# Shaping a nanobody against a single-stranded DNA-binding protein

The surface covered by this nanobody consisted of several β-strands and a short loop, with hydrophobic side chains lying among arginines and asparagines. It belonged to a single-stranded DNA-binding protein from a viral metagenome. Every structure here, and every gain, loss or tie, was computed rather than measured.

Target: MDKRHPIPANFTPRSHVRLSGIVKARGNAEFAPLTRQKVCRVELEVGDLDVNVMACGDLADNLACLLSGSLVRITGPLNILRWETGDGTIHERVGISVEELHVEQQT

Starting nanobody: QVQLVESGGGLVQPGGSLRLSCAASRSDFSGYVFGWYRQAPGKERESVASHLPSGSTLYADSVKGRFTISRDNAKNTVYLQMNSLKPEDTAVYYCTTFDMIFVEQSWGQGTQVTVSS

Backbone model:
Amino acid sequence: MDKRHPIPANFTPRSHVRLSGIVKARGNAEFAPLTRQKVCRVELEVGDLDVNVMACGDLADNLACLLSGSLVRITGPLNILRWETGDGTIHERVGISVEELHVEQQT
Amino acid sequence: QVQLVESGGGLVQPGGSLRLSCAASRSDFSGYVFGWYRQAPGKERESVASHLPSGSTLYADSVKGRFTISRDNAKNTVYLQMNSLKPEDTAVYYCTTFDMIFVEQSWGQGTQVTVSS
């Protein structure tokens, strides 16, 4: 009956994913506005879906080196961006921040 | 696209203060950087202040110590408190966001600030 392990007050659950996909188009590593961080975004083809992934820093350089058609495996947190347009419609997009990147096949 | 609406611009005398507001559409801002840029007549648009997802803030040297960027999460609003205004602060001020996840930037329409005696 002793409950000595409470959930920390600032705990925030997060989704974390691992997936493999094919790079659709080569990305470009560039410095993000306002932050001075290097970033790169690509879309991966995962079955019939296009999945947005992004990386920062050295991983952005690594991601940007991948050519269209490369098979990669990534892990990292799932991020959801939501916004409302002027007509009140709520929009959502889902993207993955890369923590680990493994090249399975380079084209 | 995140929609951004600036307000609070106007005419003010040197040494005065203004507070700019930027209302953002409802969204989860966990991946967003907010900032202010300005563009004076005949000059290129320049970064003024930014508020990073970490909570950290960055300022241009020309405004450091005089301007403060802040955020009210309950109102989805970002502010720029501008103190000790100088004629060289005269510009159109733009609220902007940068979406780190999709690597996309969104802009407001701008609000005019004029510092003149």
């Amino acid at each position: 009956m002793d409950k000595r392990h409470p959930i920390p007050a600032n705990f925030t659950p997060r989704s974390h994913v691992r997936l493999s996909g094919i790079v659709k188009a080569r990305g470009n590593a560039e410095f993000a506005p306002l932050t001075r961080q290097k970033v790169c975004r690509v879309e991966l083809e995962v079955g019939d879906l296009d999945v947005n992934v992004m990386a920062c820093g050295d991983l952005a350089d690594n991601l940007a080196c991948l050519l269209s058609g490369s098979l990669v495996r990534i892990t990292g947190p799932l991020n959801i961006l939501r916004w409302e347009t002027g007509d009140g419609t709520i929009h959502e997009r889902v993207g993955i921040s890369v923590e680990e990147l493994h090249v399975e096949q380079q084209t | 696209q995140v929609q951004l609406v600036e307000s609070g611009g106007g005419l003010v005398q040197p040494g005065g203060s203004l507070r700019l507001s930027c209302a953002a559409s409802r969204s989860d801002f966990s991946g967003y950087v907010f900032g202010w840029y300005r563009q004076a007549p005949g000059k290129e648009r320049e970064s003024v202040a930014s508020h990073l997802p970490s909570g950290s803030t960055l300022y241009a040297d020309s405004v450091k110590g005089r301007f403060t960027i802040s955020r009210d999460n309950a109102k989805n609003t970002v502010y720029l408190q501008m103190n000790s205004l100088k004629p060289e602060d005269t510009a159109v001020y733009y609220c902007t966001t940068f979406d780190m996840i999709f690597v996309e930037q969104s802009w407001g329409q701008g609000t005019q600030v004029t510092v003149s005696s």

Numbering runs sequentially along each chain, not by an antibody scheme, and residues are the binder's unless marked as the target's. Each round modified the best design so far, called the parent.

## Round 1: histidine at 26, leucine at 99, lysine at 102

Histidine in place of Arg26, leucine in place of Asp99 and lysine in place of Phe102 greatly weakened predicted binding, leaving no reliable pose. Arg26 in CDR1 and Asp99 in CDR3 had formed salt bridges with target Glu84 and Arg93, respectively. Phe102, also in CDR3, had lain against target Arg41 and Arg93, which might repel a lysine. No single replacement could be blamed.

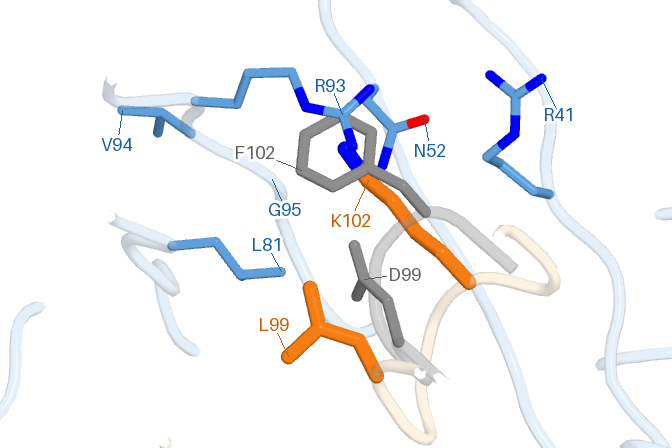
Lys102 and Leu99 overlaid on the parent's pose near target Arg41, Leu81 and Arg93, with old side chains gray, new ones orange and target residues blue. The close-ups each come from a single predicted structure, whose polar contacts are dashed; a bond that most other predictions lack is treated as absent in the text.

## Round 2: aspartate at 104

With aspartate in place of Glu104, predicted affinity fell below the parent's, and the pose became uncertain. This CDR3 glutamate had paired with target Arg93. Aspartate carries the same charge on a shorter arm, so reach probably mattered.

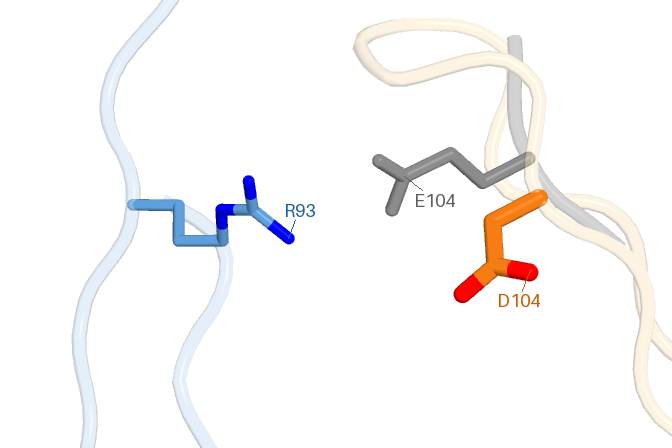
Aspartate in place of Glu104, with target Arg93.

## Round 3: tyrosine at 102

The variant with tyrosine in place of Phe102 showed essentially unchanged predicted binding, and the parent stayed. Tyrosine kept the backbone hydrogen bond to target Arg41 and the packing against target Arg41, Asn52 and Arg93. It traded packing on target Leu81 and Val94 for a hydrogen bond to the latter's backbone, apparently an even exchange.

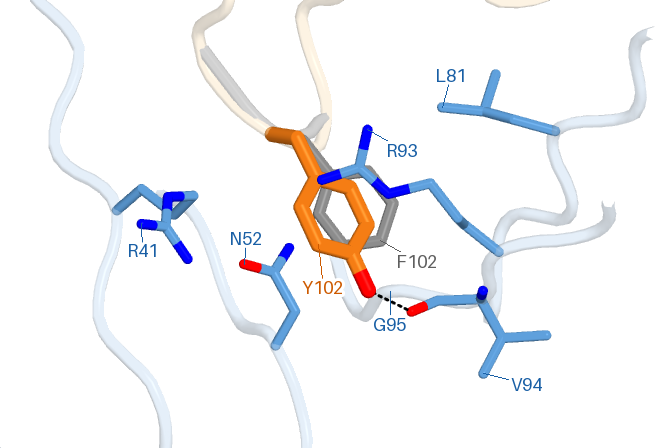
Tyrosine in place of Phe102, among target Arg41, Asn52, Arg93 and Val94.

## Round 4: glycine at 28, threonine at 32, phenylalanine at 52

Given glycine in place of Asp28, threonine in place of Tyr32 and phenylalanine in place of Leu52, the variant was expected to roughly equal the parent, which was retained. In CDR1, position 28 remained marginal and Thr32 lost the tyrosine's contact with target Leu81. In CDR2, Phe52 settled against target Thr35, which leucine had only grazed. Loss and gain may have cancelled.

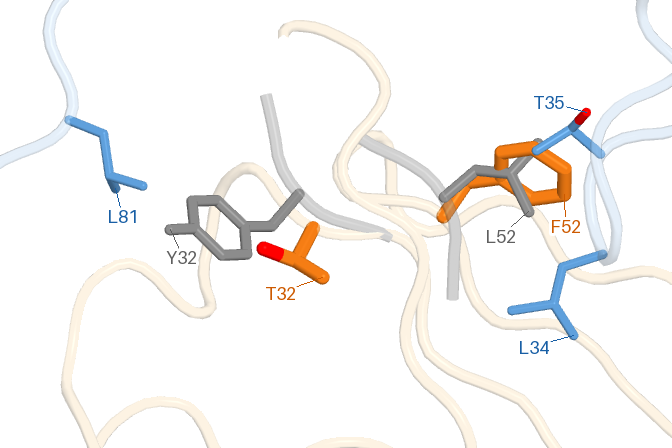
Phe52 and Thr32, with target Leu34, Thr35 and Leu81.

## Round 5: leucine at 98

The variant with leucine in place of Phe98 performed better than the parent in the prediction and succeeded it. The CDR3 ring had touched target Ala32 and Pro33, whereas leucine touched only the proline. A smaller hydrophobe may have fitted this loop more comfortably, but the contacts alone did not explain the gain.

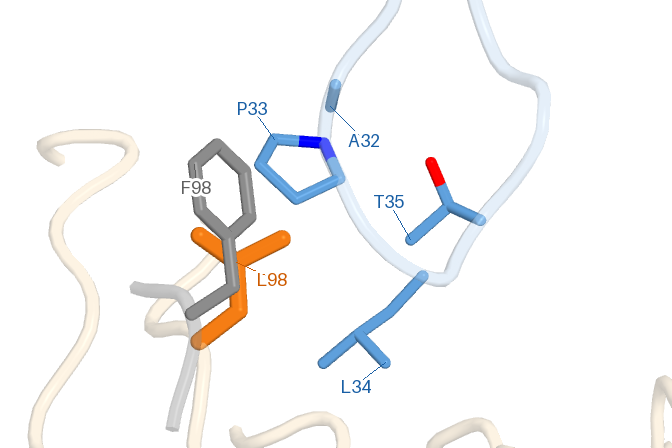
Leucine in place of Phe98, beside target Ala32 and Pro33.

## Round 6: arginine at 99

Arginine in place of Asp99 yielded a binder predicted to grip far less firmly, with no dependable pose. Aspartate had rested on target Leu81 and, in the starting design, paired with target Arg93. A long, positive side chain probably suited that neighborhood poorly.

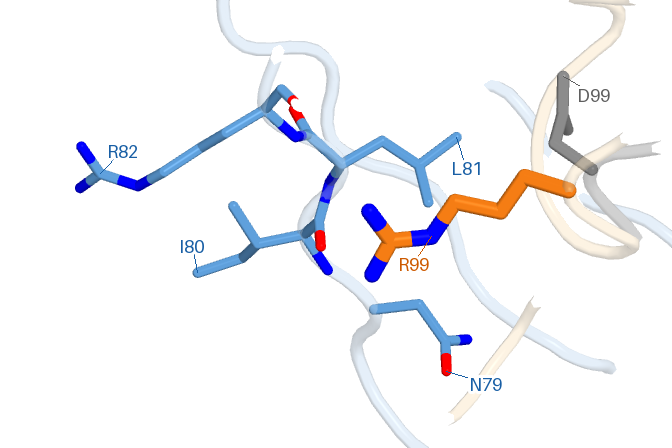
Arg99 overlaid on the parent's pose, near target Leu81 and Arg82.

## Round 7: glycine at 102

Glycine in place of Phe102 sharply weakened predicted binding, and no convincing pose emerged. The ring had contacted target Arg41, Asn52, Leu81, Arg93 and Val94. Glycine offers no side chain to fill that space and may also have loosened CDR3.

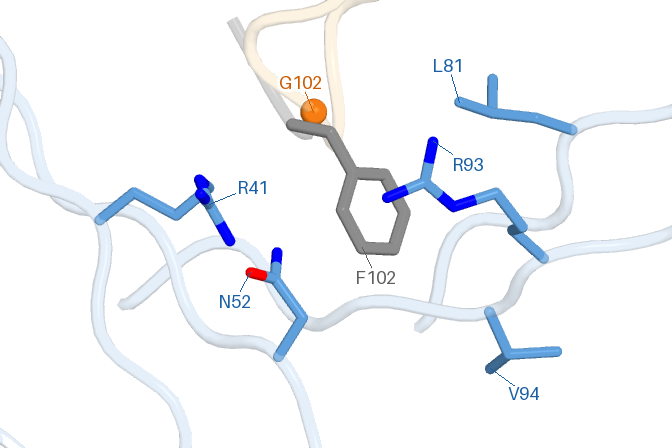
Gly102 overlaid on the parent's pose, among target Arg41, Asn52 and Arg93.

## Round 8: valine at 35

With valine in place of Gly35, computed affinity dropped far below the parent's, and the pose was unresolved. This CDR1 glycine had just brushed target Leu34, on which Val33, Tyr37, Ser50 and Thr96 had packed from the start. A branched side chain plausibly took up room the leucine needed.

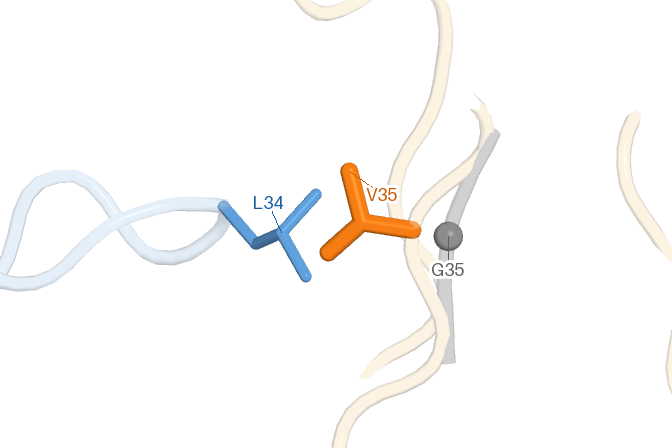
Val35 overlaid on the parent's pose, beside target Leu34.

## Round 9: isoleucine at 99, tryptophan at 100, leucine at 102

The variant with isoleucine in place of Asp99, tryptophan in place of Met100 and leucine in place of Phe102 showed greatly reduced predicted binding and no trustworthy pose. It lost an acid beside target Leu81 and a well-packed ring, and added bulk where methionine had skimmed target Thr35, Gln37, Val39 and Met54. These effects could not be separated.

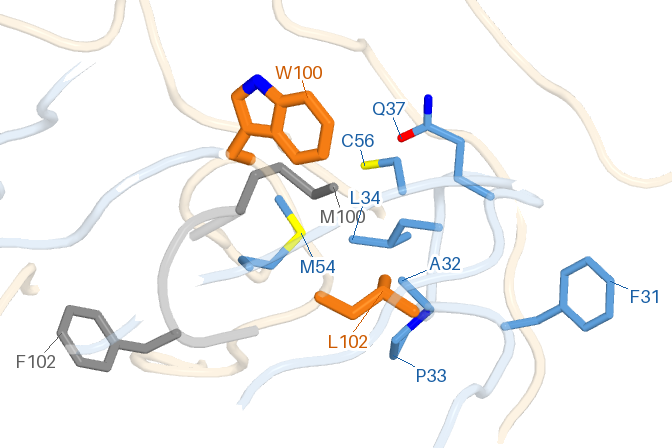
Leu102 and Trp100 overlaid on the parent's pose, with target Leu34, Gln37 and Met54.

## Round 10: asparagine at 32 and 99

Given asparagine in place of both Tyr32 and Asp99, the variant was expected to bind about as well as the parent, which stayed. Both old residues had packed on target Leu81; Asn32 made no lasting contact and Asn99 only a faint one. Position 99 evidently could do without its charge here, perhaps because asparagine preserves aspartate's shape and polarity.

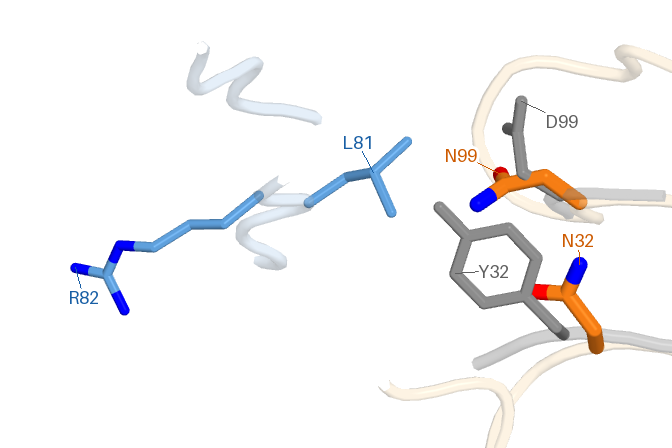
Asn99 and Asn32, with target Leu81 and Arg82.

## Round 11: asparagine at 26, glutamate at 50

The variant with asparagine in place of Arg26 and glutamate in place of Ser50 performed far worse in the prediction, without a credible pose. Asparagine could not preserve the salt bridge to target Glu84. Ser50 in CDR2 had packed on target Leu34 and hydrogen-bonded to its backbone, a snug setting for a larger, charged residue. Either replacement could have been responsible.

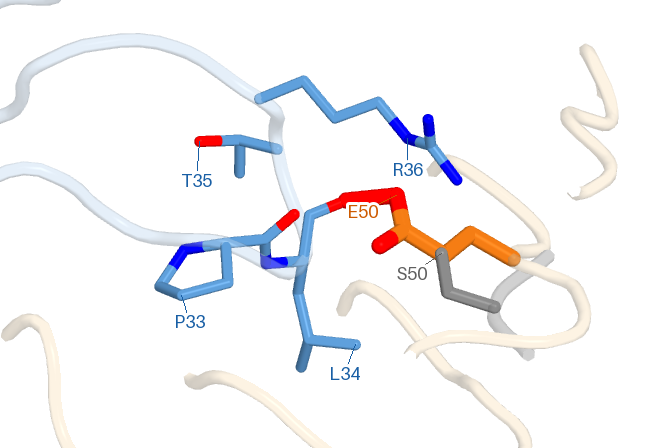
Glutamate in place of Ser50, near target Leu34, Thr35 and Arg36.

## Round 12: threonine at 99

Threonine in place of Asp99 yielded a binder modelled to hold the target much less firmly, with no settled pose. Since asparagine had been tolerated beside target Leu81, lost charge seemed an incomplete explanation. Threonine's branching next to the backbone may have disturbed the loop.

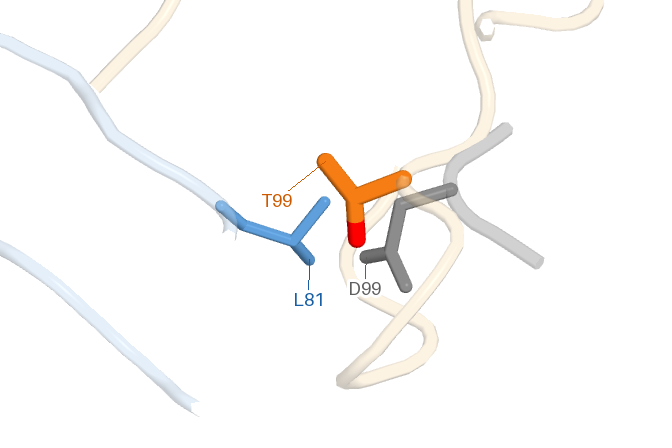
Thr99 overlaid on the parent's pose, beside target Leu81.

## Round 13: glutamine at 101

Glutamine in place of Ile101 severely weakened predicted binding and left the pose in doubt. This CDR3 isoleucine had packed on target Asn79, Leu81 and Gly95 while making a backbone hydrogen bond to target Asn52. Burying a polar amide there was probably costly.

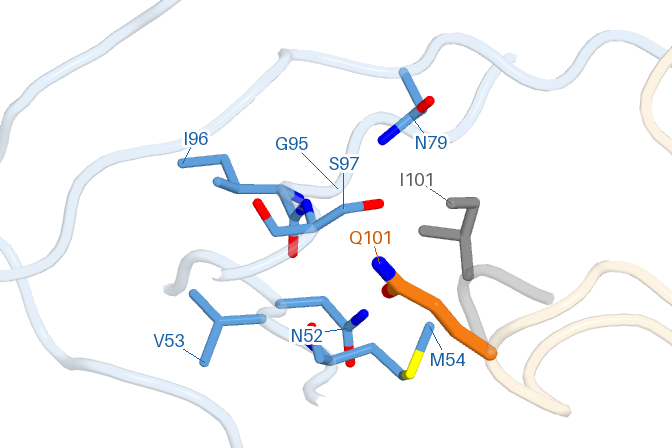
Gln101 overlaid on the parent's pose, near target Asn52, Asn79 and Gly95.

## Round 14: phenylalanine at 31, tyrosine at 102

With phenylalanine in place of Gly31 and tyrosine in place of Phe102, predicted affinity rose, and both were carried forward. Phe31 gave CDR1 new packing on target Asn79 and Ile80, while Tyr102 held on to target Arg41, Asn52 and Arg93. Backbone hydrogen bonds also formed from Arg26 and Asp28 to target Glu84 and Arg82, respectively. Tyrosine alone had been neutral, which pointed toward Phe31, although that test used an earlier parent.

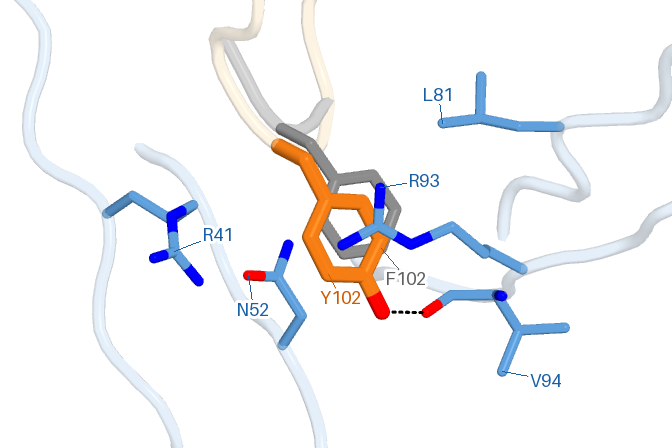
Tyrosine in place of Phe102, with target Arg41, Asn52 and Arg93.

## Round 15: phenylalanine at 52, leucine at 102

The variant with phenylalanine in place of Leu52 and leucine in place of Tyr102 showed much the same predicted binding and was not kept. Phe52 again reached target Thr35. Leu102 lost target Asn52 but preserved the backbone hydrogen bond and the packing on target Arg41 and Arg93, suggesting that an aromatic ring was not essential.

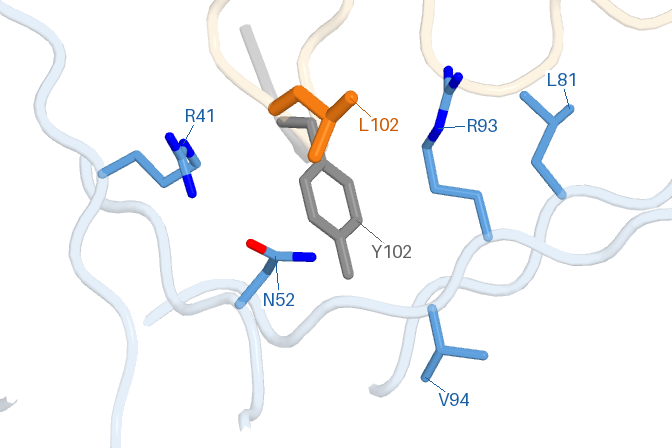
Leucine in place of Tyr102, among target Arg41, Asn52 and Arg93.

## Round 16: leucine at 103

Given leucine in place of Val103, the variant was expected to surpass the parent, and it took over. Valine in CDR3 had touched target Val39, Arg41 and Met54; leucine packed on just the two hydrophobic residues. Its extra length may have filled that patch better.

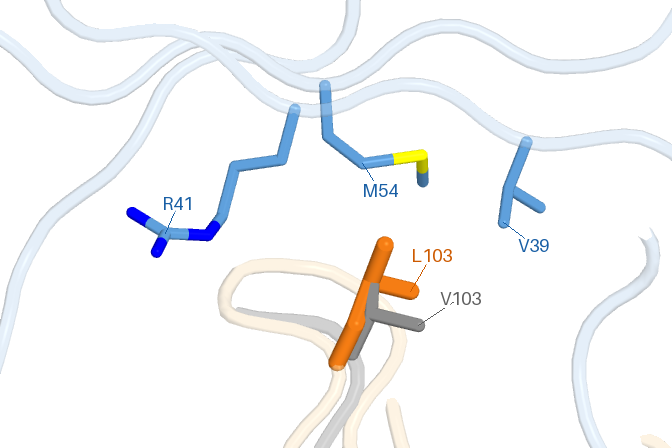
Leucine in place of Val103, with target Val39, Arg41 and Met54.

## Round 17: isoleucine at 31, glutamate at 99 and 105

The variant with isoleucine in place of Phe31, glutamate in place of Asp99 and glutamate in place of Gln105 outperformed the parent in the prediction and became the new one. Phe31 had by then rested on target Asn79 and Leu81; isoleucine kept only the latter. Glu99 retained target Leu81 and added a salt bridge to target Arg93, plausibly through its longer reach. Glu105 in CDR3 let go of target Pro33, on which framework Tyr37 and Ser47 now packed. The credit could not be divided.

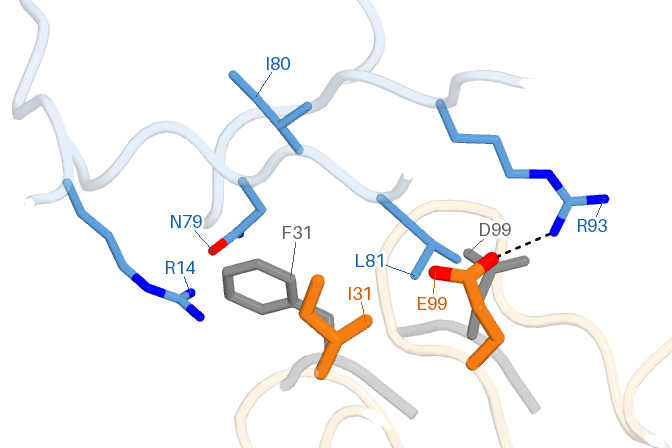
Ile31 and Glu99, with target Asn79, Leu81 and Arg93.

## Round 18: tyrosine at 30

Tyrosine in place of Ser30 yielded a binder predicted to grip far less firmly, so the parent stood. The CDR1 serine had made no stable contact, whereas tyrosine packed against target Arg14. That added contact did not explain the loss.

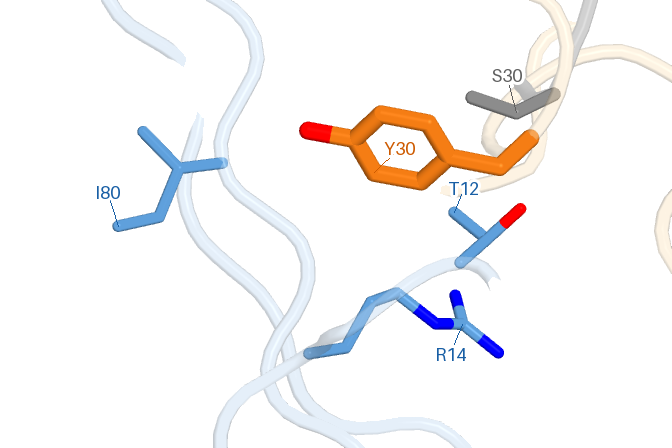
Tyrosine in place of Ser30, near target Thr12, Arg14 and Ile80.

## What the predictions favored

The best design came from round 17, with a confidently modelled interface and far better predicted binding than the start. It carried Ile31, Leu98, Glu99, Tyr102, Leu103 and Glu105.

Final nanobody: QVQLVESGGGLVQPGGSLRLSCAASRSDFSIYVFGWYRQAPGKERESVASHLPSGSTLYADSVKGRFTISRDNAKNTVYLQMNSLKPEDTAVYYCTTLEMIYLEESWGQGTQVTVSS

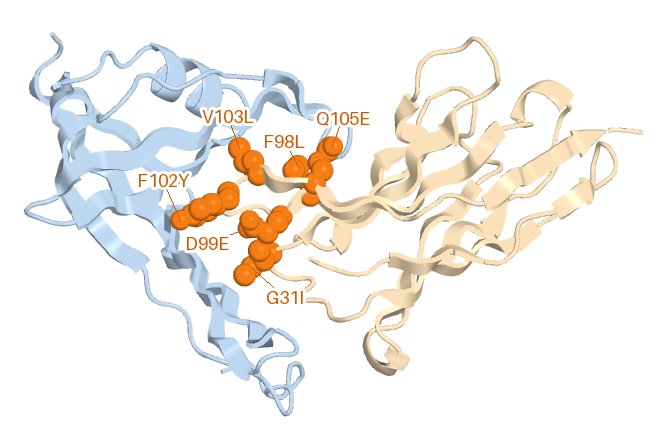
The final complex, with the target pale blue, the binder pale orange and side chains that differ from the start as orange spheres.

CDR3 carried much of the interface. The predictions favored hydrophobic side chains at its center: isoleucine at 101, phenylalanine or tyrosine at 102 against target Arg41 and Arg93 (with leucine tolerated in one combination), and leucine at 103 on target Val39 and Met54. On either side, glutamates at 99 and 104 paired with target Arg93. Around target Pro33 and Leu34, the preference was for leucine at 98 and small residues at 35 and probably 50, while a hydrophobe at 31 met the strand bearing target Leu81.

The replacements to avoid, by the same predictions, were arginine or threonine at 99, glutamine at 101, glycine at 102, a shortened acid at 104, valine at 35 and tyrosine at 30.